Engineer: The binder covers a surface of a bacterial OmpA-like domain-containing protein where a helix lies beside an exposed strand, flanked by loops. It is a minibinder of 63 residues.

The target sequence is: MIFRPIKQAVKEPIWLTVFCDMTTNLMLFFLLLYGFTRLSKSRQQEMYAALSSAGNREKILQRKADGVLKKFAEDETSSNLKQMMSRGDLNKYSNLETSESQIRLVLNTPVLFDSGRAELKPETKALLKGIARTLSMTSYKIVVEGHTDNVPIKSQEFRSNWELSARRAVNVINYFVSRGLPAERCIAAGYGEYFPRYSNDDFAQRQKNRRIEIVLLKEDIE

The starting binder is: MDKEELMEILKKSKYTLSEVLRRFSDVGKDPLILRFSKDENGKRRVRVSLPGSSVSVDVPVDD

A model of the two together, with the target as the first chain:
């Protein structure tokens, strides 16, 4: 029943919100402690000595500086993506969603692909090149999600909307990797028709379900 | 066919990425997850998995 995003910082009462955050952090802390108890005793003593050394202050300052640089890179990434999506007619066919855990760029399929095809349109490669450059500003994981409407595909090339959506996601990632993004950052996901954003009962709304979502995960999720 | 059984069958075979994706036509409502990597020769590979499944299939990206 539960398994929604971990962070639920919501209004009053503030006391309850603090308890929810503390409980989540304690569960994560407990998992880390469990991992430490699996380490050998000598390794544990080694880590304790390192924490008490004179180098601890320098490492804390390094982590603070790294955090500021990461936040700056996130803000630049969001700003650059927003600027690219507001140019020309793309703002009607794209949407940018930003949260604490991710930056999500939604592109309607006609921007990148012809109907029923998974090959990238040549004229859209410049857009993807700019996106790839912008995504290179961070080292976070990149997930490309393929989505379709519920209209059955009629193609000799693809037997299902799942296959189409997965191949489209793969082709976007192949292009990103060709532009220098490390392959190990990239995850493709084919959702087929089963995660609609809009009603499939209305023709105009159904077309908006045909989309690619490019997700930059802000956490180091394995 | 059960998703776990399909994954086990695909794991035992030398299928291409295209063949693997074709076999996953409406097996369920879960997304296909594809993780990219490089082998020791620099060739790109992809590991295909389903959420909640312990089984995955590793195939080359190029067919």
């Amino acid at each position: 029943m539960i398994f929604r995003p971990i962070k639920q910082a919501v209004k009053e009462p503030i006391w309850l919100t603090v308890f929810c955050d503390m409980t989540t952090n304690l569960m994560l802390f407990f998992l880390l402690l469990y991992g430490f108890t699996r380490l050998s005793k000598s390794r544990q003593q080694e880590m304790y000595a390192a924490l008490s050394s004179a180098g601890n202050r320098e490492k804390i300052l390094q982590r603070k500086a790294d955090g500021v640089l990461k936040k700056f890179a996130e803000d630049e990434t969001s700003s650059n993506l927003k600027q690219m999506m507001s140019r020309g007619d793309l703002n009607k066919y794209s949407n940018l969603e930003t949260s604490e855990s991710q930056i999500r760029l939604v592109l309607n399929t006609p921007v990148l692909f012809d109907s029923g095809r998974a090959e990238l349109k040549p004229e859209t490669k410049a857009l993807l090149k700019g996106i790839a450059r912008t995504l290179s500003m961070t080292s976070y994981k990149i997930v490309v999600e393929g989505h379709t409407d519920n209209v059955p595909i009629k193609s000799q090339e693809f037997r299902s909307n799942w296959e189409l959506s997965a191949r489209r996601a793969v082709n976007v990632i192949n292009y990103f990797v060709s532009r220098g993004l490390p392959a190990e950052r990239c995850i493709a996901a084919g959702y087929g028709e089963y995660f609609p954003r809009y009603s499939n009962d209305d023709f105009a709304q159904r077309q908006k379900n045909r989309r690619i979502e490019i997700v930059l995960l802000k956490e180091d999720i394995e | 066919m059960d998703k776990e059984e399909l994954m086990e069958i695909l794991k035992k075979s030398k299928y291409t990425l295209s063949e693997v994706l074709r076999r996953f036509s409406d097996v369920g409502k879960d997304p296909l997850i594809l993780r990219f990597s490089k082998d020791e020769n620099g060739k790109r590979r992809v590991r295909v998995s389903l959420p909640g499944s312990s089984v995955s299939v590793d195939v080359p990206v190029d067919d």

Analyst: The structures and outcomes here are computed predictions, plausible but unverified by measurement. Each trial is compared with the parent sequence, meaning the best design so far.

Engineer: Does the binder edit F36Y sacrifice binding strength?

Analyst: Yes, predicted strength is sacrificed. Phe36, on the binder's first strand, nestles among target Val170, Ile173, Ala183 and Ala188, while its backbone pairs with target Cys186. The variant has no reliable placement. An added hydroxyl may be awkward in that greasy pocket, at least in this sequence background.

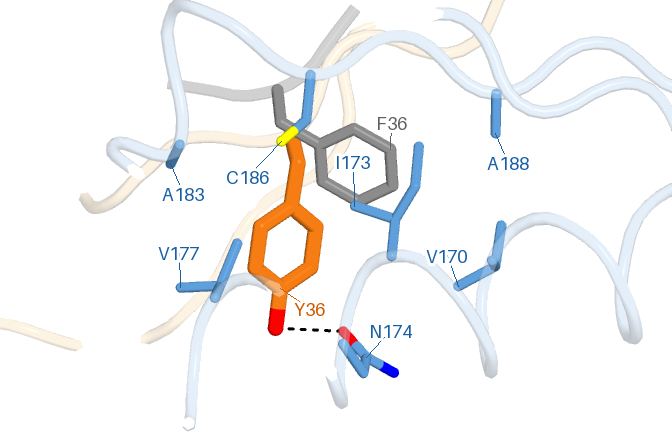
F36Y near target Val170, Ile173 and Ala183, with the old side chain gray, the new one orange and target residues blue. In every panel, a dashed line is a polar contact in that particular model; the discussion ignores those that don't recur across predictions.

Engineer: Is P31V harmful or helpful?

Analyst: Harmful, according to the prediction. Binder Pro31 rests against target Tyr191 from the loop before the first strand. With valine, the binding arrangement becomes uncertain. Proline's rigid ring may hold that loop in a useful shape.

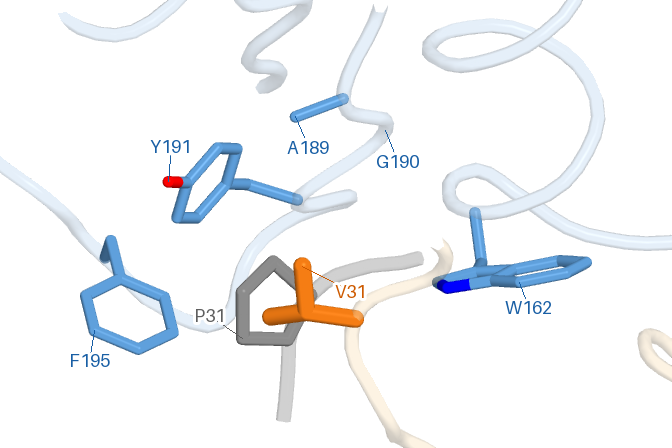
P31V near target Tyr191 and Phe195.

Engineer: What happens to binding of the target when the binder carries K29R?

Analyst: Predicted binding stays about level, so the parent sequence stands. Both long, positive side chains lie against target Tyr194 from this loop position. Binder Pro31 gains contact with target Phe195, without evident benefit.

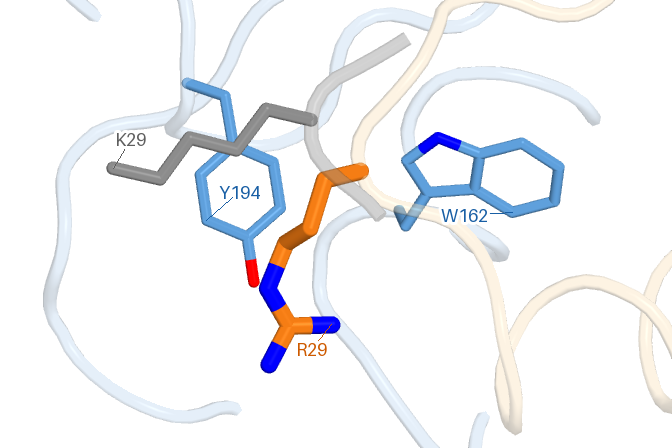
K29R near target Trp162 and Tyr194.

Engineer: True or false: a variant with L21R, P31D, I33V and R44L would outperform the parent sequence.

Analyst: False, it is predicted to underperform badly. In the parent sequence, helical Leu21 meets target Ala166, Pro31 meets target Tyr191, and Ile33 skims the target strand. Arg44, on the second strand, touches target Val177 and hydrogen-bonds to target Asn174. The variant cannot be placed reliably. New charges at nonpolar contacts are plausible culprits, but no edit is isolated.

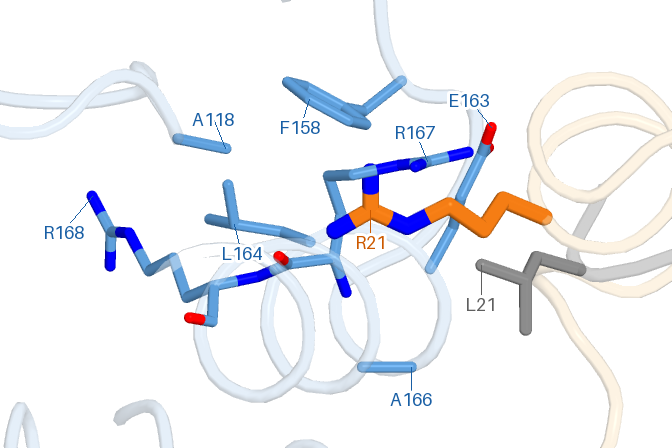
L21R near target Ala166 and Arg167, with the variant laid onto the parent sequence's pose.

Engineer: Does F24W sacrifice binding strength?

Analyst: Yes, a great deal of predicted strength is lost. Phe24, on the binder's second helix, only grazes target Trp162, and the variant yields no trustworthy complex. So faint a contact hardly explains the loss, though the larger ring might crowd the interface or the binder's own fold.

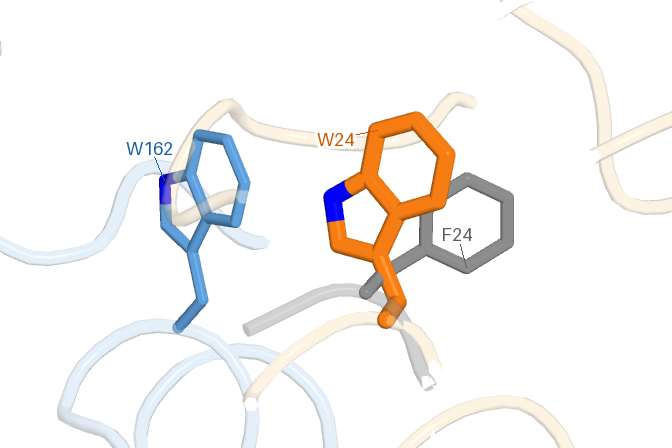
F24W near target Trp162, with the variant laid onto the parent sequence's pose.

Engineer: Is L34M harmful or helpful?

Analyst: Helpful, by the prediction, and it enters the parent sequence. On the first strand, Leu34 contacts target Ala188 and pairs with its backbone. Methionine keeps that arrangement and also reaches target Val170 and Ala189, suggesting that a longer, flexible chain better fills the space between target helix and strand. Binder Leu21 gains contact with target Trp162, although binder Leu32 loses its backbone hydrogen bond to target Gly190.

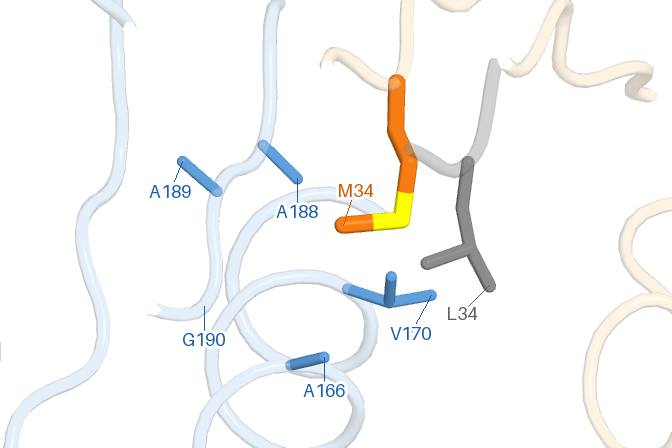
L34M near target Val170, Ala188 and Ala189.

Engineer: What happens to binding when this new parent sequence carries K29R?

Analyst: Binding is again expected to stay level, and the edit is left behind. Arginine leans on target Tyr194 just as lysine does.

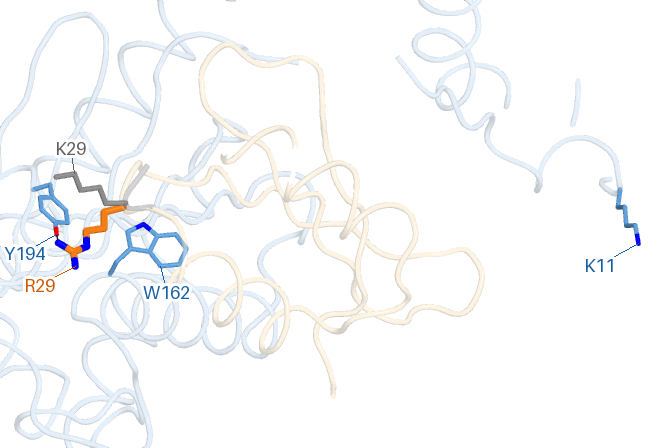
K29R near target Lys11, Trp162 and Tyr194.

Engineer: True or false: the K29V variant would outperform the parent sequence.

Analyst: False, they are predicted to roughly tie, so lysine stays. Valine keeps the contact with target Tyr194 and adds target Trp162, while binder Asp26 settles against target Arg159. Positive charge seems dispensable here, and extra contacts need not bring a gain.

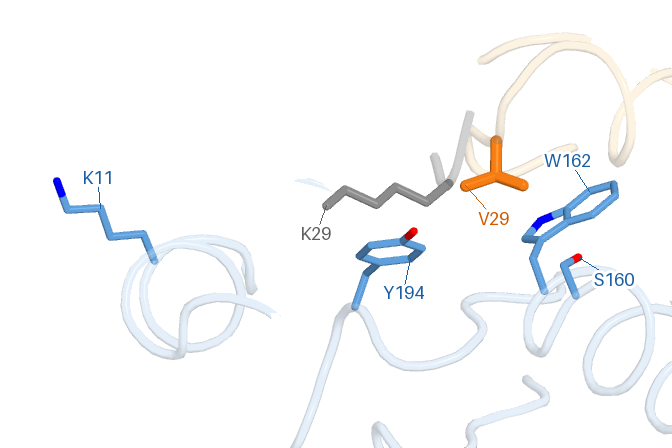
K29V near target Trp162 and Tyr194.

Engineer: Do S18W, D26M, M34G and S37W together sacrifice binding strength?

Analyst: Yes, predicted strength falls sharply. On the parent sequence's second helix, Ser18 hydrogen-bonds to target Arg167 and Asp26 forms a salt bridge with target Arg159. On its first strand, Met34 reaches target Val170, and Ser37 brushes target Ala183 and Glu184. No dependable pose emerges for the variant. Lost polar partners, added bulk or a cavity left by glycine could each contribute.

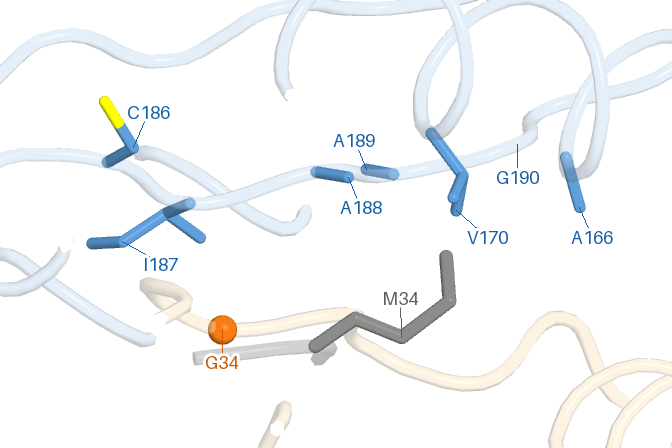
M34G near target Val170, Ala188 and Ala189, with the variant laid onto the parent sequence's pose.

Engineer: Is L32V harmful or helpful?

Analyst: Helpful, the prediction suggests, and it is carried forward. Like leucine, valine at this first-strand position sits against target Trp162, but it also contacts target Gly190 and restores the backbone hydrogen bond there. Valine's compact, beta-branched shape favors strands and may let the backbones approach more closely. Binder Phe36 gives up some packing against target Cys186.

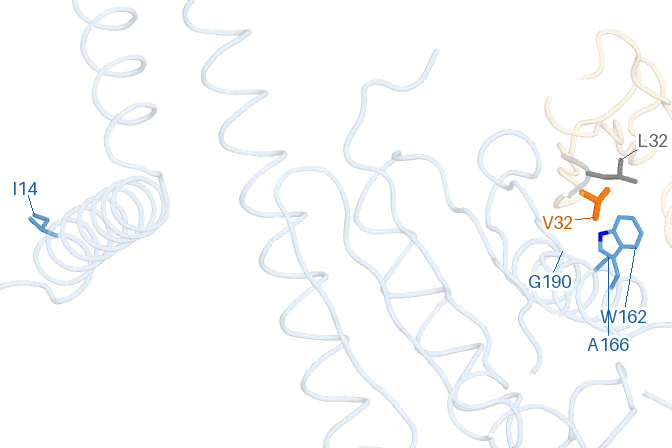
L32V near target Trp162 and Gly190.

Engineer: What happens to binding with G28S, K29R, F36Y and R44L together?

Analyst: Predicted binding improves, and all four join the parent sequence. In the binder's loop, Ser28 grazes target Trp162 where glycine has no steady contact, and Arg29 stays against target Tyr194. Tyr36 keeps the backbone pairing, fits against target Ile173, Ala183 and Cys186, and adds hydrogen bonds to target Asn174 and the backbone of target Val170. Leu44 retains contact with target Val177 but drops arginine's bond to Asn174. Elsewhere, binder Lys38 gains contact with target Ala183, and binder Asp62 loses a salt bridge to target Arg167.

Since F36Y alone fares worse in the starting design, context appears to matter. Perhaps removing binder Arg44 frees target Asn174 for the tyrosine hydroxyl, but this trial cannot assign credit.

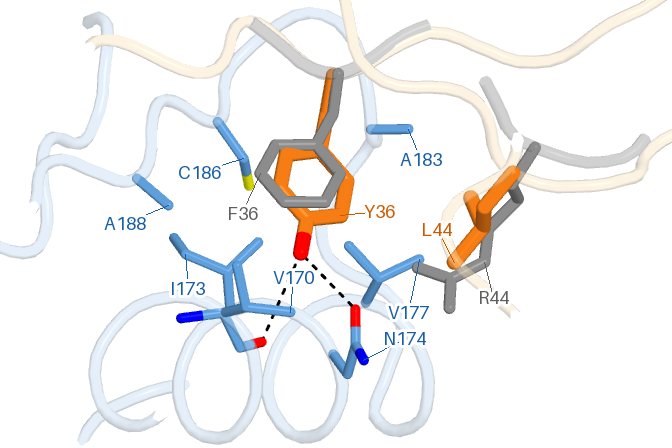
F36Y and R44L near target Val170, Asn174 and Val177.

Engineer: True or false: the F24L variant would outperform the parent sequence.

Analyst: True, it is predicted to outperform it, and the edit is kept. Binder Phe24 by now sits against target Trp162, and leucine does likewise, so the contacts do not explain the gain. Given the poor result with tryptophan, this helix position may prefer less bulk.

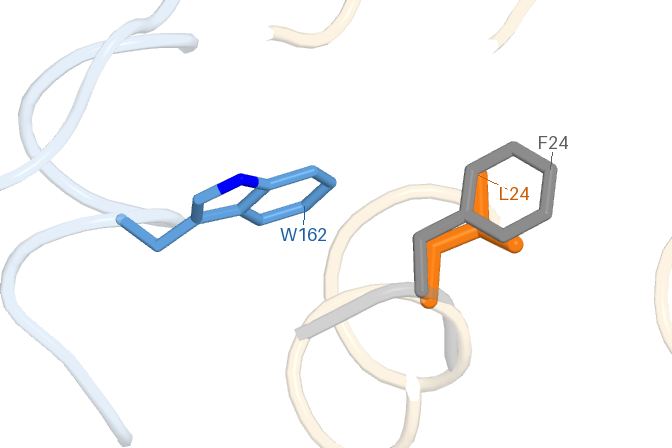
F24L near target Trp162.

Engineer: Does D62H sacrifice binding strength?

Analyst: No, computed strength is preserved, though the edit is not adopted. Asp62, in the binder's tail, has no lasting target contact at this stage, and histidine merely brushes target Asn174.

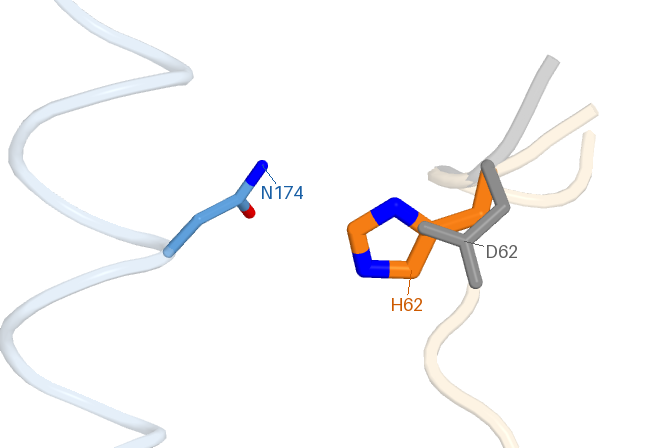
D62H near target Asn174.

Engineer: Is the combination of L17P, L21F, S25A and Y36F harmful or helpful?

Analyst: Harmful, as modelled, so it is dropped. On the binder's second helix, Pro17 loses leucine's contact with target Val170, Phe21 keeps target Ala166 but loses target Trp162, and Ala25 meets Trp162 as serine does. Binder Phe36 still fills its pocket, but without tyrosine's hydrogen bonds or the backbone pairing to target Cys186. Binder Ser18 and Lys38 lose contacts, while binder Leu44 and Val61 gain some. Proline may distort the helix, but the blame cannot be separated from the other edits.

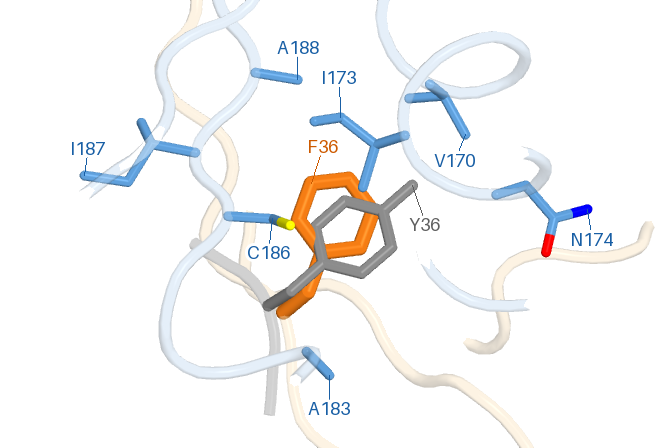
Y36F near target Val170, Asn174 and Cys186.

Engineer: What happens to binding with L17Q, S25G, V32A and S37R?

Analyst: Binding is expected to deteriorate, and the parent sequence stands. Binder Gln17 still meets target Val170, but Gly25 only skims target Trp162, which serine rests against. Binder Ala32 keeps Trp162 and the backbone bond to target Gly190, yet loses valine's packing against that glycine. Position 37 remains peripheral. Although unedited, binder Tyr36 loses its hydrogen bonds to target Val170 and Asn174, hinting that these edits together shift how the binder sits.

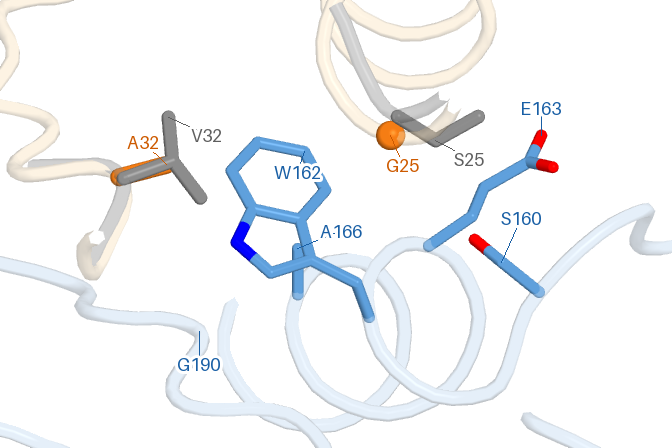
V32A and S25G near target Trp162 and Gly190.

Engineer: True or false: the K3P variant would outperform the parent sequence.

Analyst: False, a near tie is predicted, and lysine remains. Neither residue makes steady contact with the target from this spot at the start of the binder's first helix.

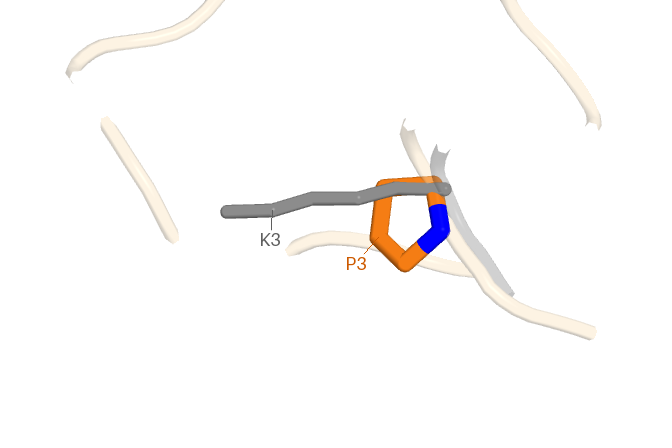
K3P, with no target residue close enough to be drawn.

Engineer: Do L17F, R22I, L50Q and V61I sacrifice binding strength?

Analyst: Yes, modelled strength is sacrificed, so none is kept. From the binder's second helix, Arg22 forms a salt bridge with target Glu163 and hydrogen-bonds to the backbone of target Glu157, despite the like charge of target Arg159 nearby. Isoleucine retains only contact with Arg159. Binder Phe17 adds contact with target Arg167, Ile61 in the tail settles against target Val170, and loop position 50 still just grazes target Trp162. Losing arginine's polar bonds may outweigh the new packing, though R22I is not tested alone.

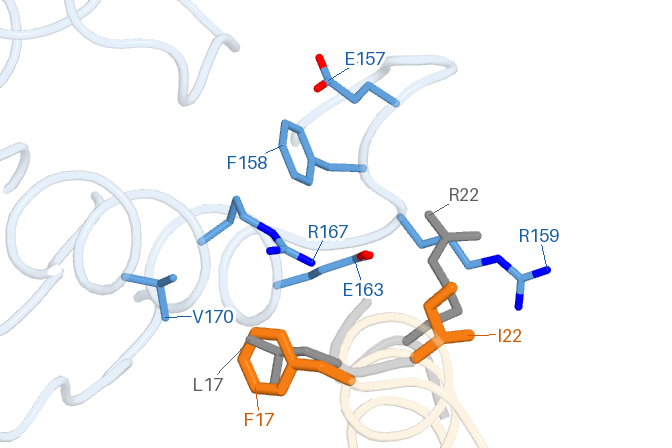
R22I and L17F near target Glu157, Arg159, Glu163, Arg167 and Val170.

Engineer: Is K38R harmful or helpful?

Analyst: Neither, going by the prediction, so lysine stays. Lys38, on the binder's first strand, lies against target Ala183, whereas arginine only brushes target Val177, Ala183 and Glu184. That contact appears to matter little.

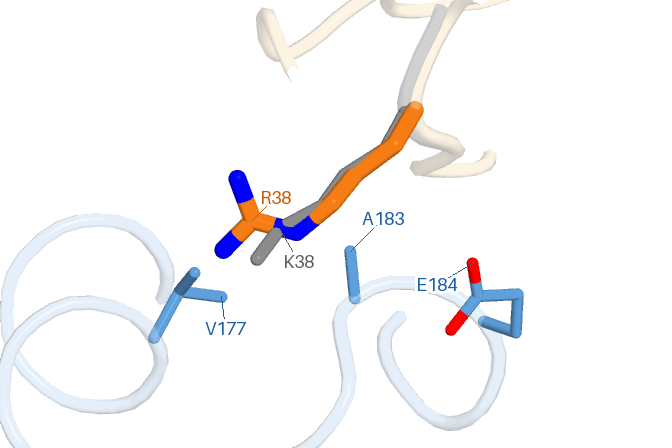
K38R near target Val177, Ala183 and Glu184.

Engineer: Which design comes out best overall?

Analyst: The one carrying F24L, G28S, K29R, L32V, L34M, F36Y and R44L. It is predicted to bind far better than the starting design, with a confidently modelled interface.

Its sequence is: MDKEELMEILKKSKYTLSEVLRRLSDVSRDPVIMRYSKDENGKLRVRVSLPGSSVSVDVPVDD

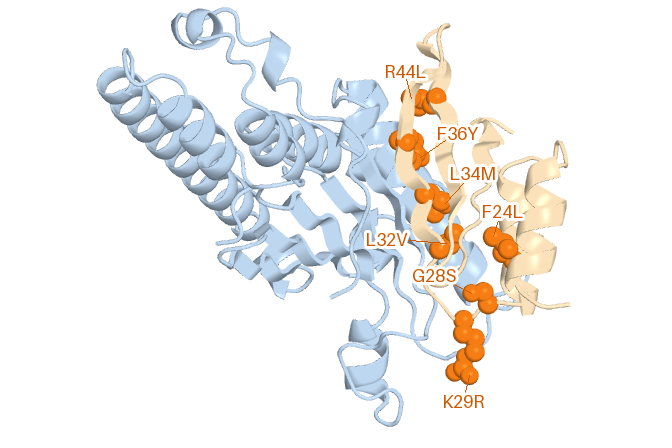
The whole final complex, with the target pale blue, the binder pale orange and side chains that differ from the start as orange spheres.

Engineer: What does this target want from a binder?

Analyst: The predictions favor a strand whose positions 32, 34 and 36 pair with the backbone of target Gly190, Ala188 and Cys186. They prefer compact valine at 32 and flexible methionine at 34, reaching toward target Val170. Position 36 suits an aromatic ring, with tyrosine bonding to target Asn174, but tyrosine is favored only in a combination that includes leucine at 44.

Beside that strand, the favored design surrounds target Trp162 with binder Leu21, Leu24, Ser25 and Val32, and sets binder Pro31 against target Tyr191 and Phe195. Polar partners complete the interface: binder Arg22 for target Glu163, binder Asp26 for target Arg159, and binder Ser18 and Asp63 for target Arg167. Binder positions 3, 29, 38 and 62 tolerate the edits tried.

The predictions argue directly against tryptophan at 24 and valine at 31. Less certainly, because those edits come in groups, they discourage charges at nonpolar contacts, proline or glycine within the contacting helix, glycine in the pairing strand, and trading salt bridges for hydrophobic side chains.